Our target was the addiction module toxin RelE from Candidatus Taylorbacteria: MEYKIVPTKTFERTLKKLDRAVAKRALAKINKLRNNTGEIIRLHFTPKGLEGLYKYKIGEWRVLLWLDESKKEITLYRVGHRKEIYRNL

Our starting binder was this nanobody: QVQLVETGGGLVQAGGSLRLSCAASGRRLFGMYRAWFRQAPGTEREFVALINFDDNIYYADSVKGRFVISRDNDKNMAYLQMNSLKSEDTAIYYCGAVFVPITSNPGSPSAYRYWGQGTQVTVSS

Here is the predicted structure of the unmutated complex.
């Protein structure tokens, strides 16, 4: 069964900051998560309120997300360059 | 936050044309899927046309060759040019939008996060 993908408003805001070519590549790769979550990696340290985040690597870019396996839902939190994505986390 | 408003509906004779507009409010809305759906009384909302983030376009078989979807990202507008209208096209037309389709089938209403309130199109014979 495929995962539903639910972008947060934070994710939409960070997506809007990307160059168009990067945004298109990120969207294409995110669509693949519907059928394959094997490449996401749990973050070891997150601030209070952001527990359980995973990262998904897209070249030099990262998507931060939550995974709910029981509901088959992926919630997208942020997208950004690997050097910036963890700032103010 | 994206708000959608449809305009351009109305009463038209069979064989005529209408152009629907969907204004989206918000900032930096590039990369969205934009779609048109319609609903006649007693039916479920059905797919009409979509344009994806990369400008690929898809139509329902029932409207191919008669309807043309387009958009203007600078103005945050999507359009549906409806030509050669038939009585079967009578419905409330809704525009939908989403950055990432919620389900894998963007021809499904469940794939879209944002909706307008709809505009009535009535085709008389």
């Amino acid at each position: 069964m495929e995962y539903k993908i639910v972008p947060t408003k934070t994710f939409e805001r960070t997506l809007k900051k990307l160059d168009r070519a990067v945004a298109k590549r990120a969207l294409a790769k995110i669509n693949k998560l519907r059928n394959n979550t094997g490449e996401i990696i749990r973050l070891h340290f997150t601030p209070k309120g952001l527990e359980g985040l995973y990262k998904y690597k897209i070249g030099e870019w990262r998507v931060l997300l939550w995974l709910d396996e029981s509901k088959k839902e992926i919630t997208l939190y942020r997208v950004g360059h690997r050097k910036e994505i963890y700032r103010n986390l | 936050q994206v708000q959608l408003v449809e305009t351009g509906g109305g009463l038209v004779q069979a064989g005529g044309s209408l152009r629907l507009s969907c204004a989206a409010s918000g900032r930096r809305l590039f990369g969205m899927y934009r779609a048109w759906f319609r609903q006649a009384p007693g039916t479920e909302r059905e797919f009409v046309a979509l344009i994806n983030f990369d400008d690929n376009i898809y139509y329902a078989d029932s409207v191919k060759g008669r309807f043309v979807i387009s958009r203007d990202n600078d103005k945050n507008m999507a359009y549906l040019q409806m030509n050669s209208l038939k009585s079967e096209d009578t419905a409330i037309y809704y525009c939908g939008a989403v950055f990432v389709p919620i389900t894998s089938n963007p021809g499904s209403p469940s794939a879209y996060r944002y909706w307008g309130q709809g505009t009535q199109v009535t085709v008389s014979s």

The site spanned a helical face of the target, rich in lysine and arginine, and the strand beside it. The binder's CDR1 loop lay against target Lys16 and Arg20, CDR2 met Lys24 and Leu27, and CDR3 reached from the strand at Ile5 across to Glu12 and Leu15. Residues are numbered sequentially along each chain, without an antibody scheme. Every structure and binding outcome here was computed, not measured.

The first design swapped binder Phe53 to Trp in CDR2, and Ile102 to Phe, Thr103 to Tyr and Ser104 to Ala in CDR3. With these swaps, it was expected to bind less tightly. Phe53 had rested on target Lys24 and Leu27, Ile102 had made backbone hydrogen bonds to target Ile5 and Arg34, and Ser104 had bonded to target Glu2. The variant could not be placed reliably, leaving the cause open, and the starting nanobody remained the current lead.

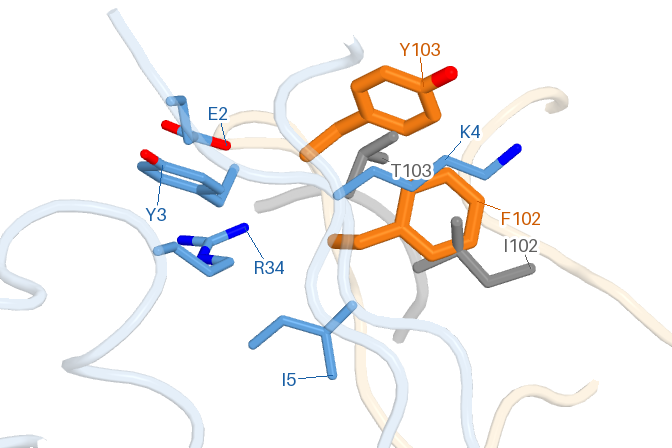
Binder Ile102 to Phe and Thr103 to Tyr near target Glu2, Lys4, Ile5 and Arg34, with old side chains gray, new ones orange and target residues blue. Here and below, any dashes link polar atoms that lie close in one sampled model; the discussion ignores those that don't recur across predictions.

For Arg28 to Gly in the binder's CDR1, the predicted outcome was a gain. Arginine had leaned on target Lys16, which glycine only grazed, while binder Phe30 picked up target Ala23. Removing a positive charge from beside a lysine plausibly eased repulsion. This became the current lead.

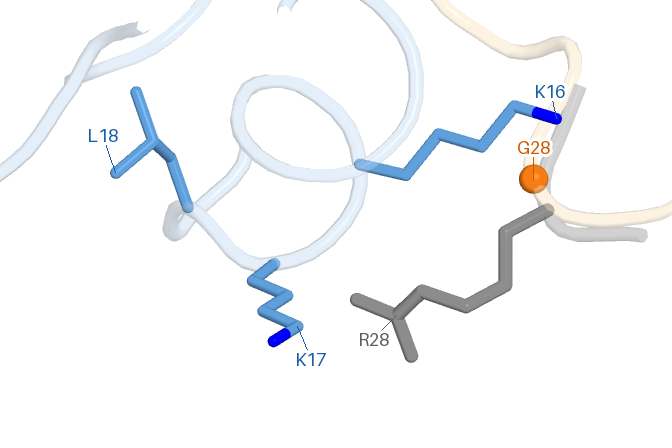
Binder Arg28 to Gly, with target Lys16, Lys17 and Leu18.

Modeling suggested that, upon swapping binder Gly28 to Asn, Phe30 to Tyr and Pro106 to Glu, the nanobody lost affinity. Phe30 had covered target Arg20 and Ala23, whereas Pro106 in CDR3 had no regular partner. No trustworthy complex emerged to explain the loss, and the design was set aside.

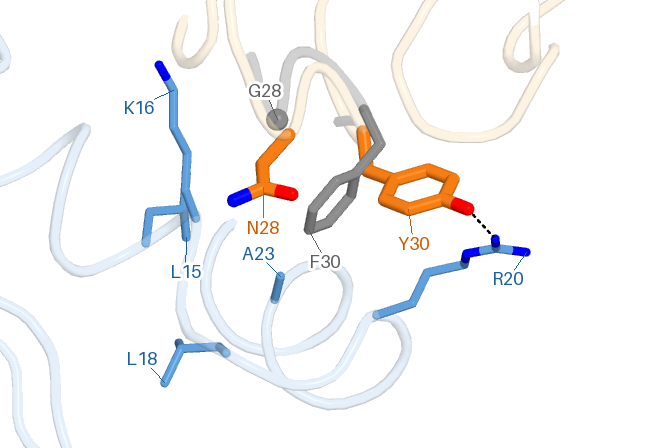
Binder Phe30 to Tyr and Gly28 to Asn, near target Lys16, Arg20 and Ala23.

Given Phe30 to Tyr, Gly31 to Leu and Phe53 to Asn in the binder, the model expected improved binding. Gly31 had hardly reached target Leu27, but leucine settled against Leu15, Ala23 and Leu27, a hydrophobic patch that suited it. Tyr30 kept target Arg20 and let go of Ala23, and Asn53 traded the old ring's packing for a backbone hydrogen bond to target Lys24. Covering the patch may have helped, though no swap was isolated. All three went forward.

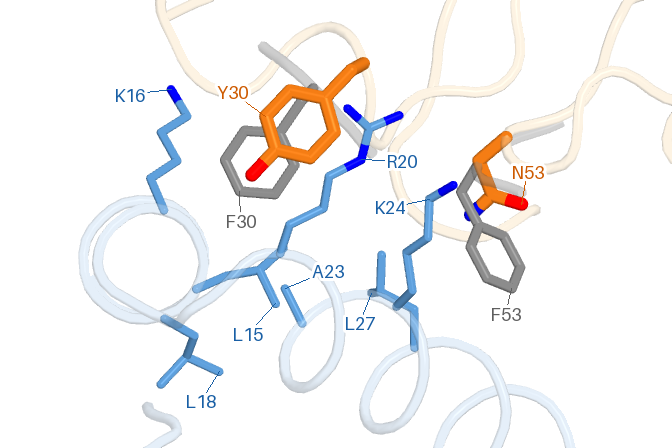
Binder Phe30 to Tyr and Phe53 to Asn, near target Arg20, Ala23, Lys24 and Leu27.

Pro101 to Ser, Arg113 to Met and Tyr114 to Pro, all in the binder's CDR3, greatly weakened predicted binding. The old residues had hydrogen-bonded to target Arg34, the Pro7 backbone and Glu12, respectively. There was no dependable new structure, but methionine and proline could not supply the same side-chain donors, a likely cost. The current lead stood.

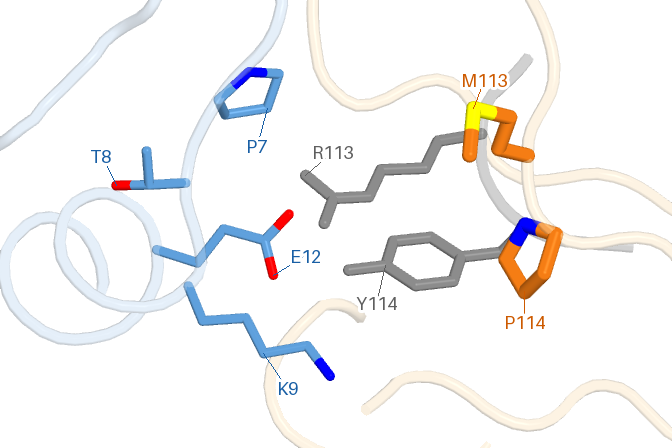
Binder Arg113 to Met and Tyr114 to Pro, laid onto the earlier pose, with target Pro7, Thr8, Lys9 and Glu12.

With Asn53 back to Phe, the binder was expected to hold less tightly. The ring again lay on target Lys24 and Leu27, but the hydrogen bond to Lys24 disappeared, as did binder Val100's contact with target Asn31. The added packing apparently did not compensate, so Asn53 stayed.

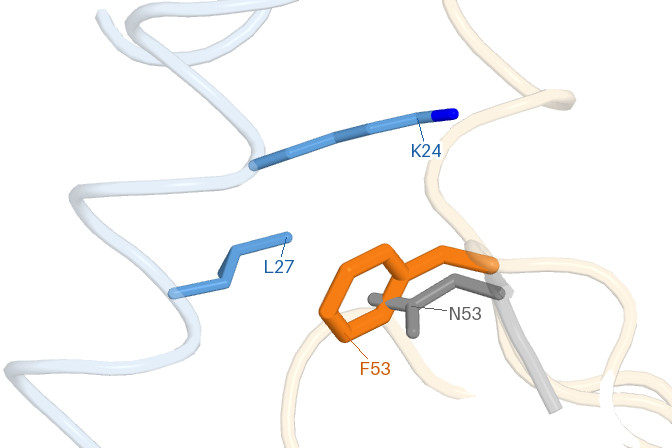
Binder Asn53 to Phe, with target Lys24 and Leu27.

The next design combined binder Tyr33 to Thr and Arg34 to Met in CDR1 with Asn105 to Asp and Pro106 to Glu in CDR3. Against the current lead, the computed outcome was a gain. None of these positions touched the target consistently, before or after. Elsewhere, binder Tyr30 gained target Lys24, and binder Val98 and Val100 gained target Pro7, while the Asn53 bond to target Lys24 and the Ile102 bond to target Ile5 were lost. A more negative binder may have suited this basic surface, or the loops may have resettled. All four swaps were kept.

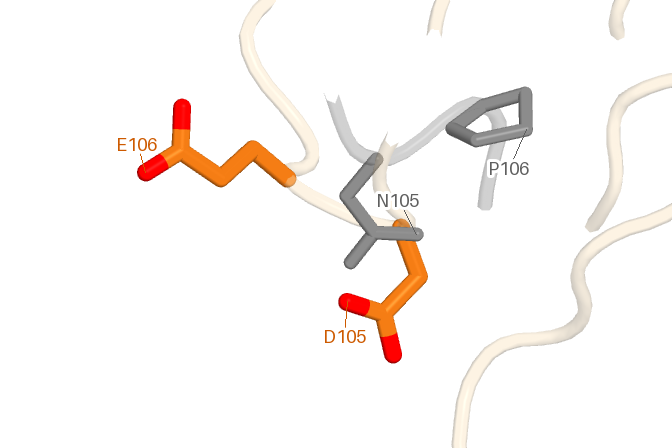
Binder Asn105 to Asp and Pro106 to Glu, with no target residue close enough to draw.

Upon swapping Tyr114 to Phe, the binder lost a great deal of modeled affinity. Tyrosine had both pressed against target Glu12 and hydrogen-bonded to it, while phenylalanine scarcely reached it. The binder valines also slipped off target Pro7. Only a hydroxyl had been removed, which suggested that its bond to the carboxylate anchored this end of CDR3. Tyr114 stayed.

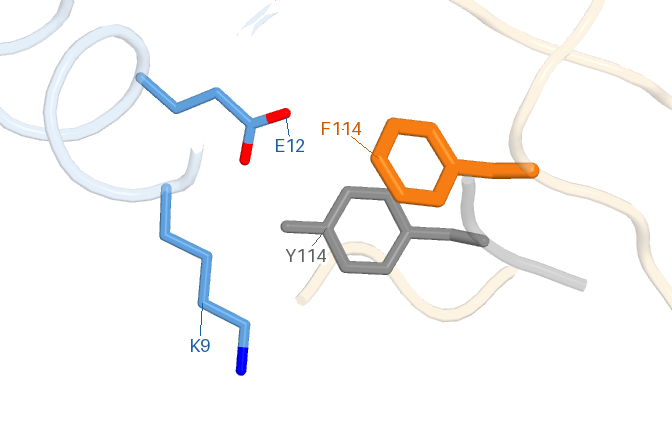
Binder Tyr114 to Phe, with target Lys9 and Glu12.

Given binder Leu31 to Gly, Phe99 to Asp and Arg113 to Leu, the model expected sharply diminished binding. Leu31 had covered the hydrophobic patch, Phe99 had lain across target Glu12, Leu15 and Lys16, and Arg113 had formed a salt bridge with Glu12. No convincing pose was found. Lost hydrophobic surface, a missing salt bridge and a new acid near Glu12 could each have contributed, and the design was dropped.

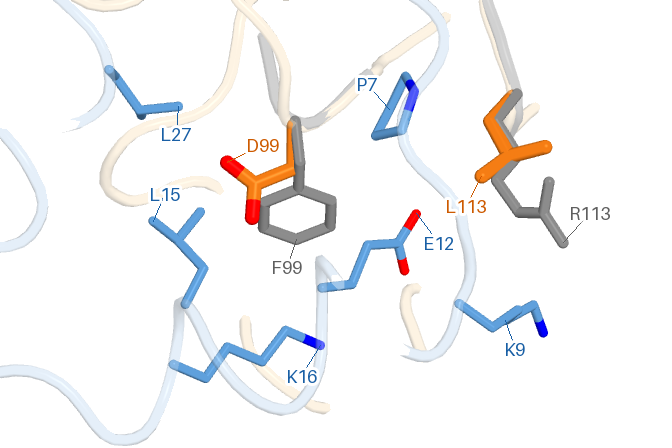
Binder Arg113 to Leu and Phe99 to Asp, laid onto the earlier pose, near target Lys9, Glu12, Leu15 and Lys16.

Tyr30 to Lys in the binder weakened predicted binding severely. The ring had rested along target Arg20 and Lys24, and the variant had no reliable placement. A lysine there would probably have been repelled by both neighbors while offering no flat surface. The current lead was unchanged.

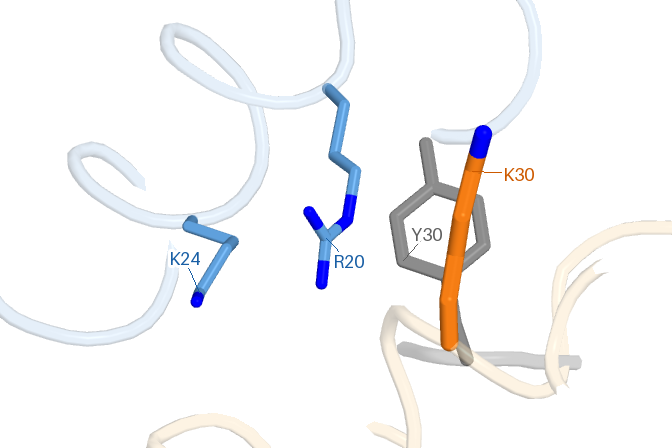
Binder Tyr30 to Lys, with target Arg20 and Lys24.

With Ser110 to Gly in CDR3, the binder was expected to bind less tightly. Serine had hydrogen-bonded to target Lys4, and glycine made no lasting contact. The pose shifted, gaining backbone bonds to target Ile5 and Glu2 but losing CDR3 packing on Pro7 and Leu27. Serine may have helped position the loop, and it was retained.

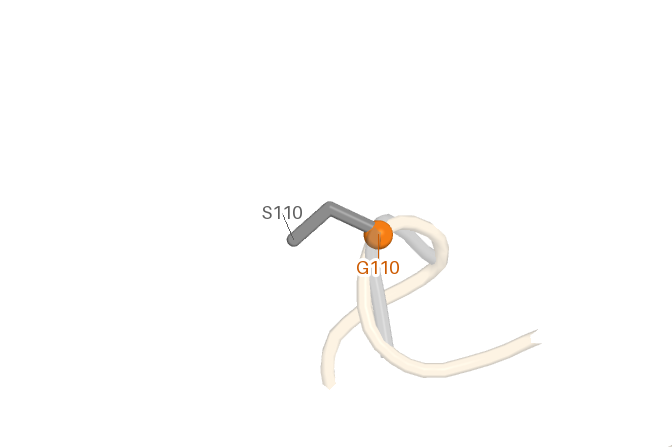
Binder Ser110 to Gly, with the old binder laid onto the new pose and no target residue close enough to draw.

For binder Tyr30 to Phe, the computed outcome was a large loss. Phenylalanine kept target Arg20 but lost its packing on Lys24, and CDR3 again gave up contacts with Pro7 and Leu27, although backbone bonds to target Lys24 and Ile5 returned. A ring alone seemed insufficient. The hydroxyl perhaps suited these charged surroundings, though no hydrogen bond from it was seen. Tyr30 stayed.

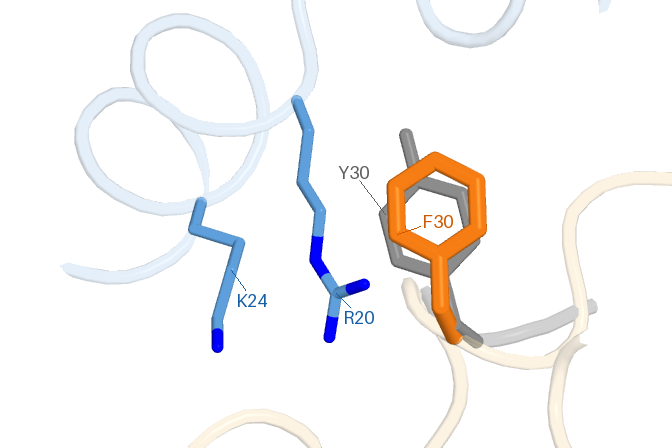
Binder Tyr30 to Phe, with target Arg20 and Lys24.

Modeling suggested that, upon swapping Gly28 to Asn alone, the binder gained affinity. Asparagine lay against target Lys16 where glycine had only brushed it, and binder Leu31 reached Lys16 too, though binder Arg27 lost its backbone bond there. A neutral side chain plausibly offered contact without arginine's repulsion. This became the current lead, which now held Asn28, Tyr30 and Glu106, the very trio that had fared worse in an earlier background.

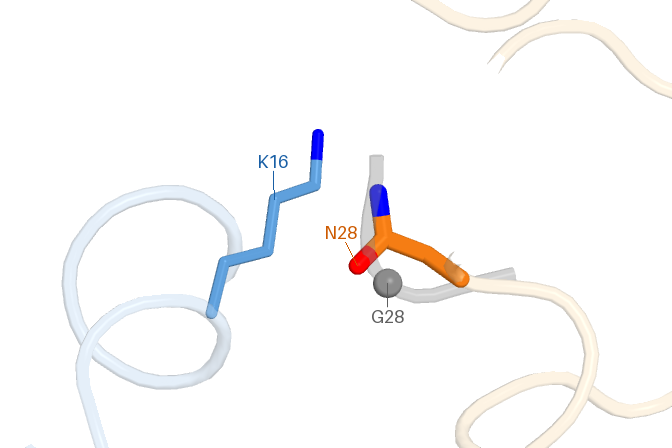
Binder Gly28 to Asn, with target Lys16.

Given Leu29 to Phe in the binder's CDR1, the model expected essentially unaltered binding. Neither side chain engaged the target steadily. Binder Thr103 gained a hydrogen bond to target Glu2, and Leu31 lost target Lys16. The current lead kept its place.

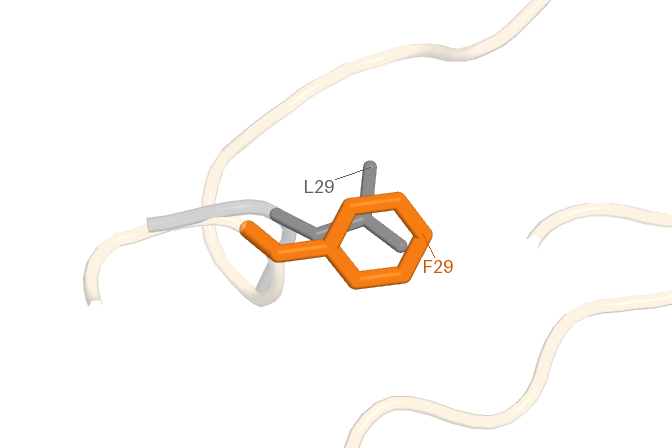
Binder Leu29 to Phe, with no target residue close enough to draw.

Asn28 to His, Leu29 to Phe and Met32 to Leu in the binder's CDR1, with Gly107 to Ser in CDR3, strengthened predicted binding. Histidine preserved the packing against target Lys16 and added a hydrogen bond to its backbone, while binder Leu31 exchanged target Lys16 for Lys24. The other swapped positions had no stable target partners, so histidine was a plausible but unproven cause. All four entered the current lead.

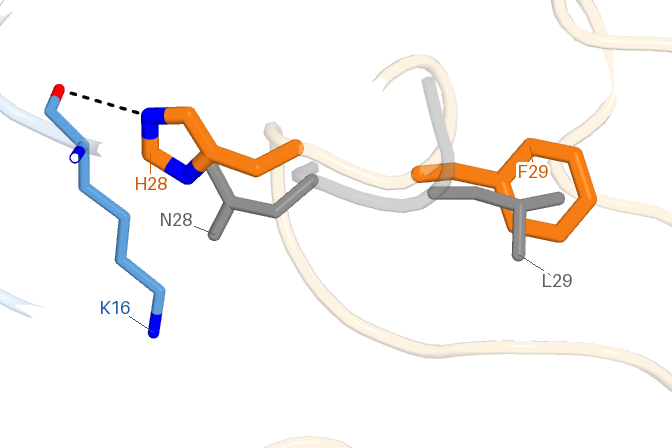
Binder Asn28 to His and Leu29 to Phe, with target Lys16.

With Asn53 to Phe in this new background, the binder was expected to bind about as tightly. Asparagine by now only skimmed target Lys24 and Leu27. Phenylalanine sat against both and Ala28, while binder Thr103 lost target Arg34. This time there was no hydrogen bond to forfeit, perhaps explaining the milder result. The swap was not adopted.

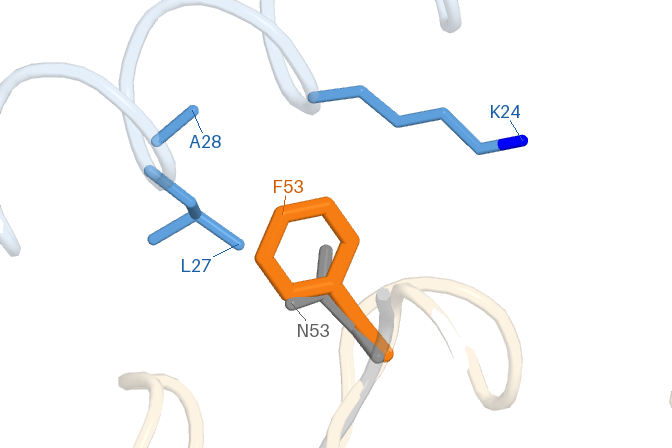
Binder Asn53 to Phe, with target Lys24, Leu27 and Ala28.

The best design overall carried His28, Phe29, Tyr30, Leu31, Leu32, Thr33, Met34, Asn53, Asp105, Glu106 and Ser107. Its interface was confidently modeled, and its predicted binding was far better than at the start. Here is its sequence: QVQLVETGGGLVQAGGSLRLSCAASGRHFYLLTMAWFRQAPGTEREFVALINNDDNIYYADSVKGRFVISRDNDKNMAYLQMNSLKSEDTAIYYCGAVFVPITSDESSPSAYRYWGQGTQVTVSS

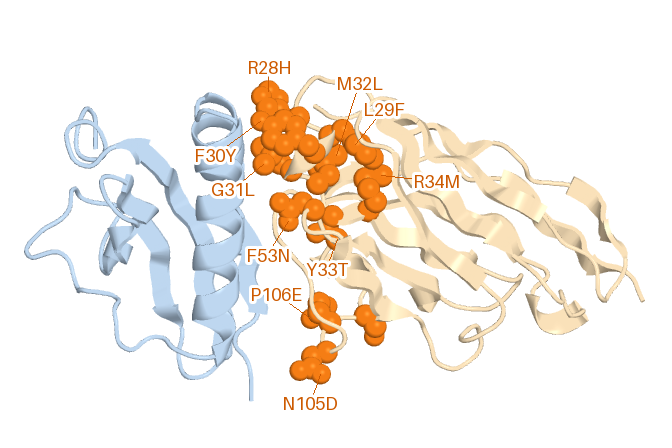
The whole final complex, with the target pale blue, the binder pale orange and side chains that differ from the start as orange spheres.

So what did this target want from a binder? In CDR1, the predictions favored histidine or asparagine at 28 against target Lys16, tyrosine at 30 along Arg20 and Lys24, and, on evidence from combined swaps, leucine at 31 on the Leu15, Ala23 and Leu27 patch. In CDR3, they favored the hydroxyls of Tyr114, facing target Glu12, and of Ser110. The favored interface also retained Arg113's salt bridge to Glu12 and a hydrophobic run from binder Val98 to Pro101, bridging the target's strand and helices. The predictions argued against arginine at binder position 28 or lysine at 30, beside the target's positive charges, and against stripping the hydroxyl from Tyr30 or Tyr114. Restoring an aromatic ring at 53 added contact but no predicted affinity.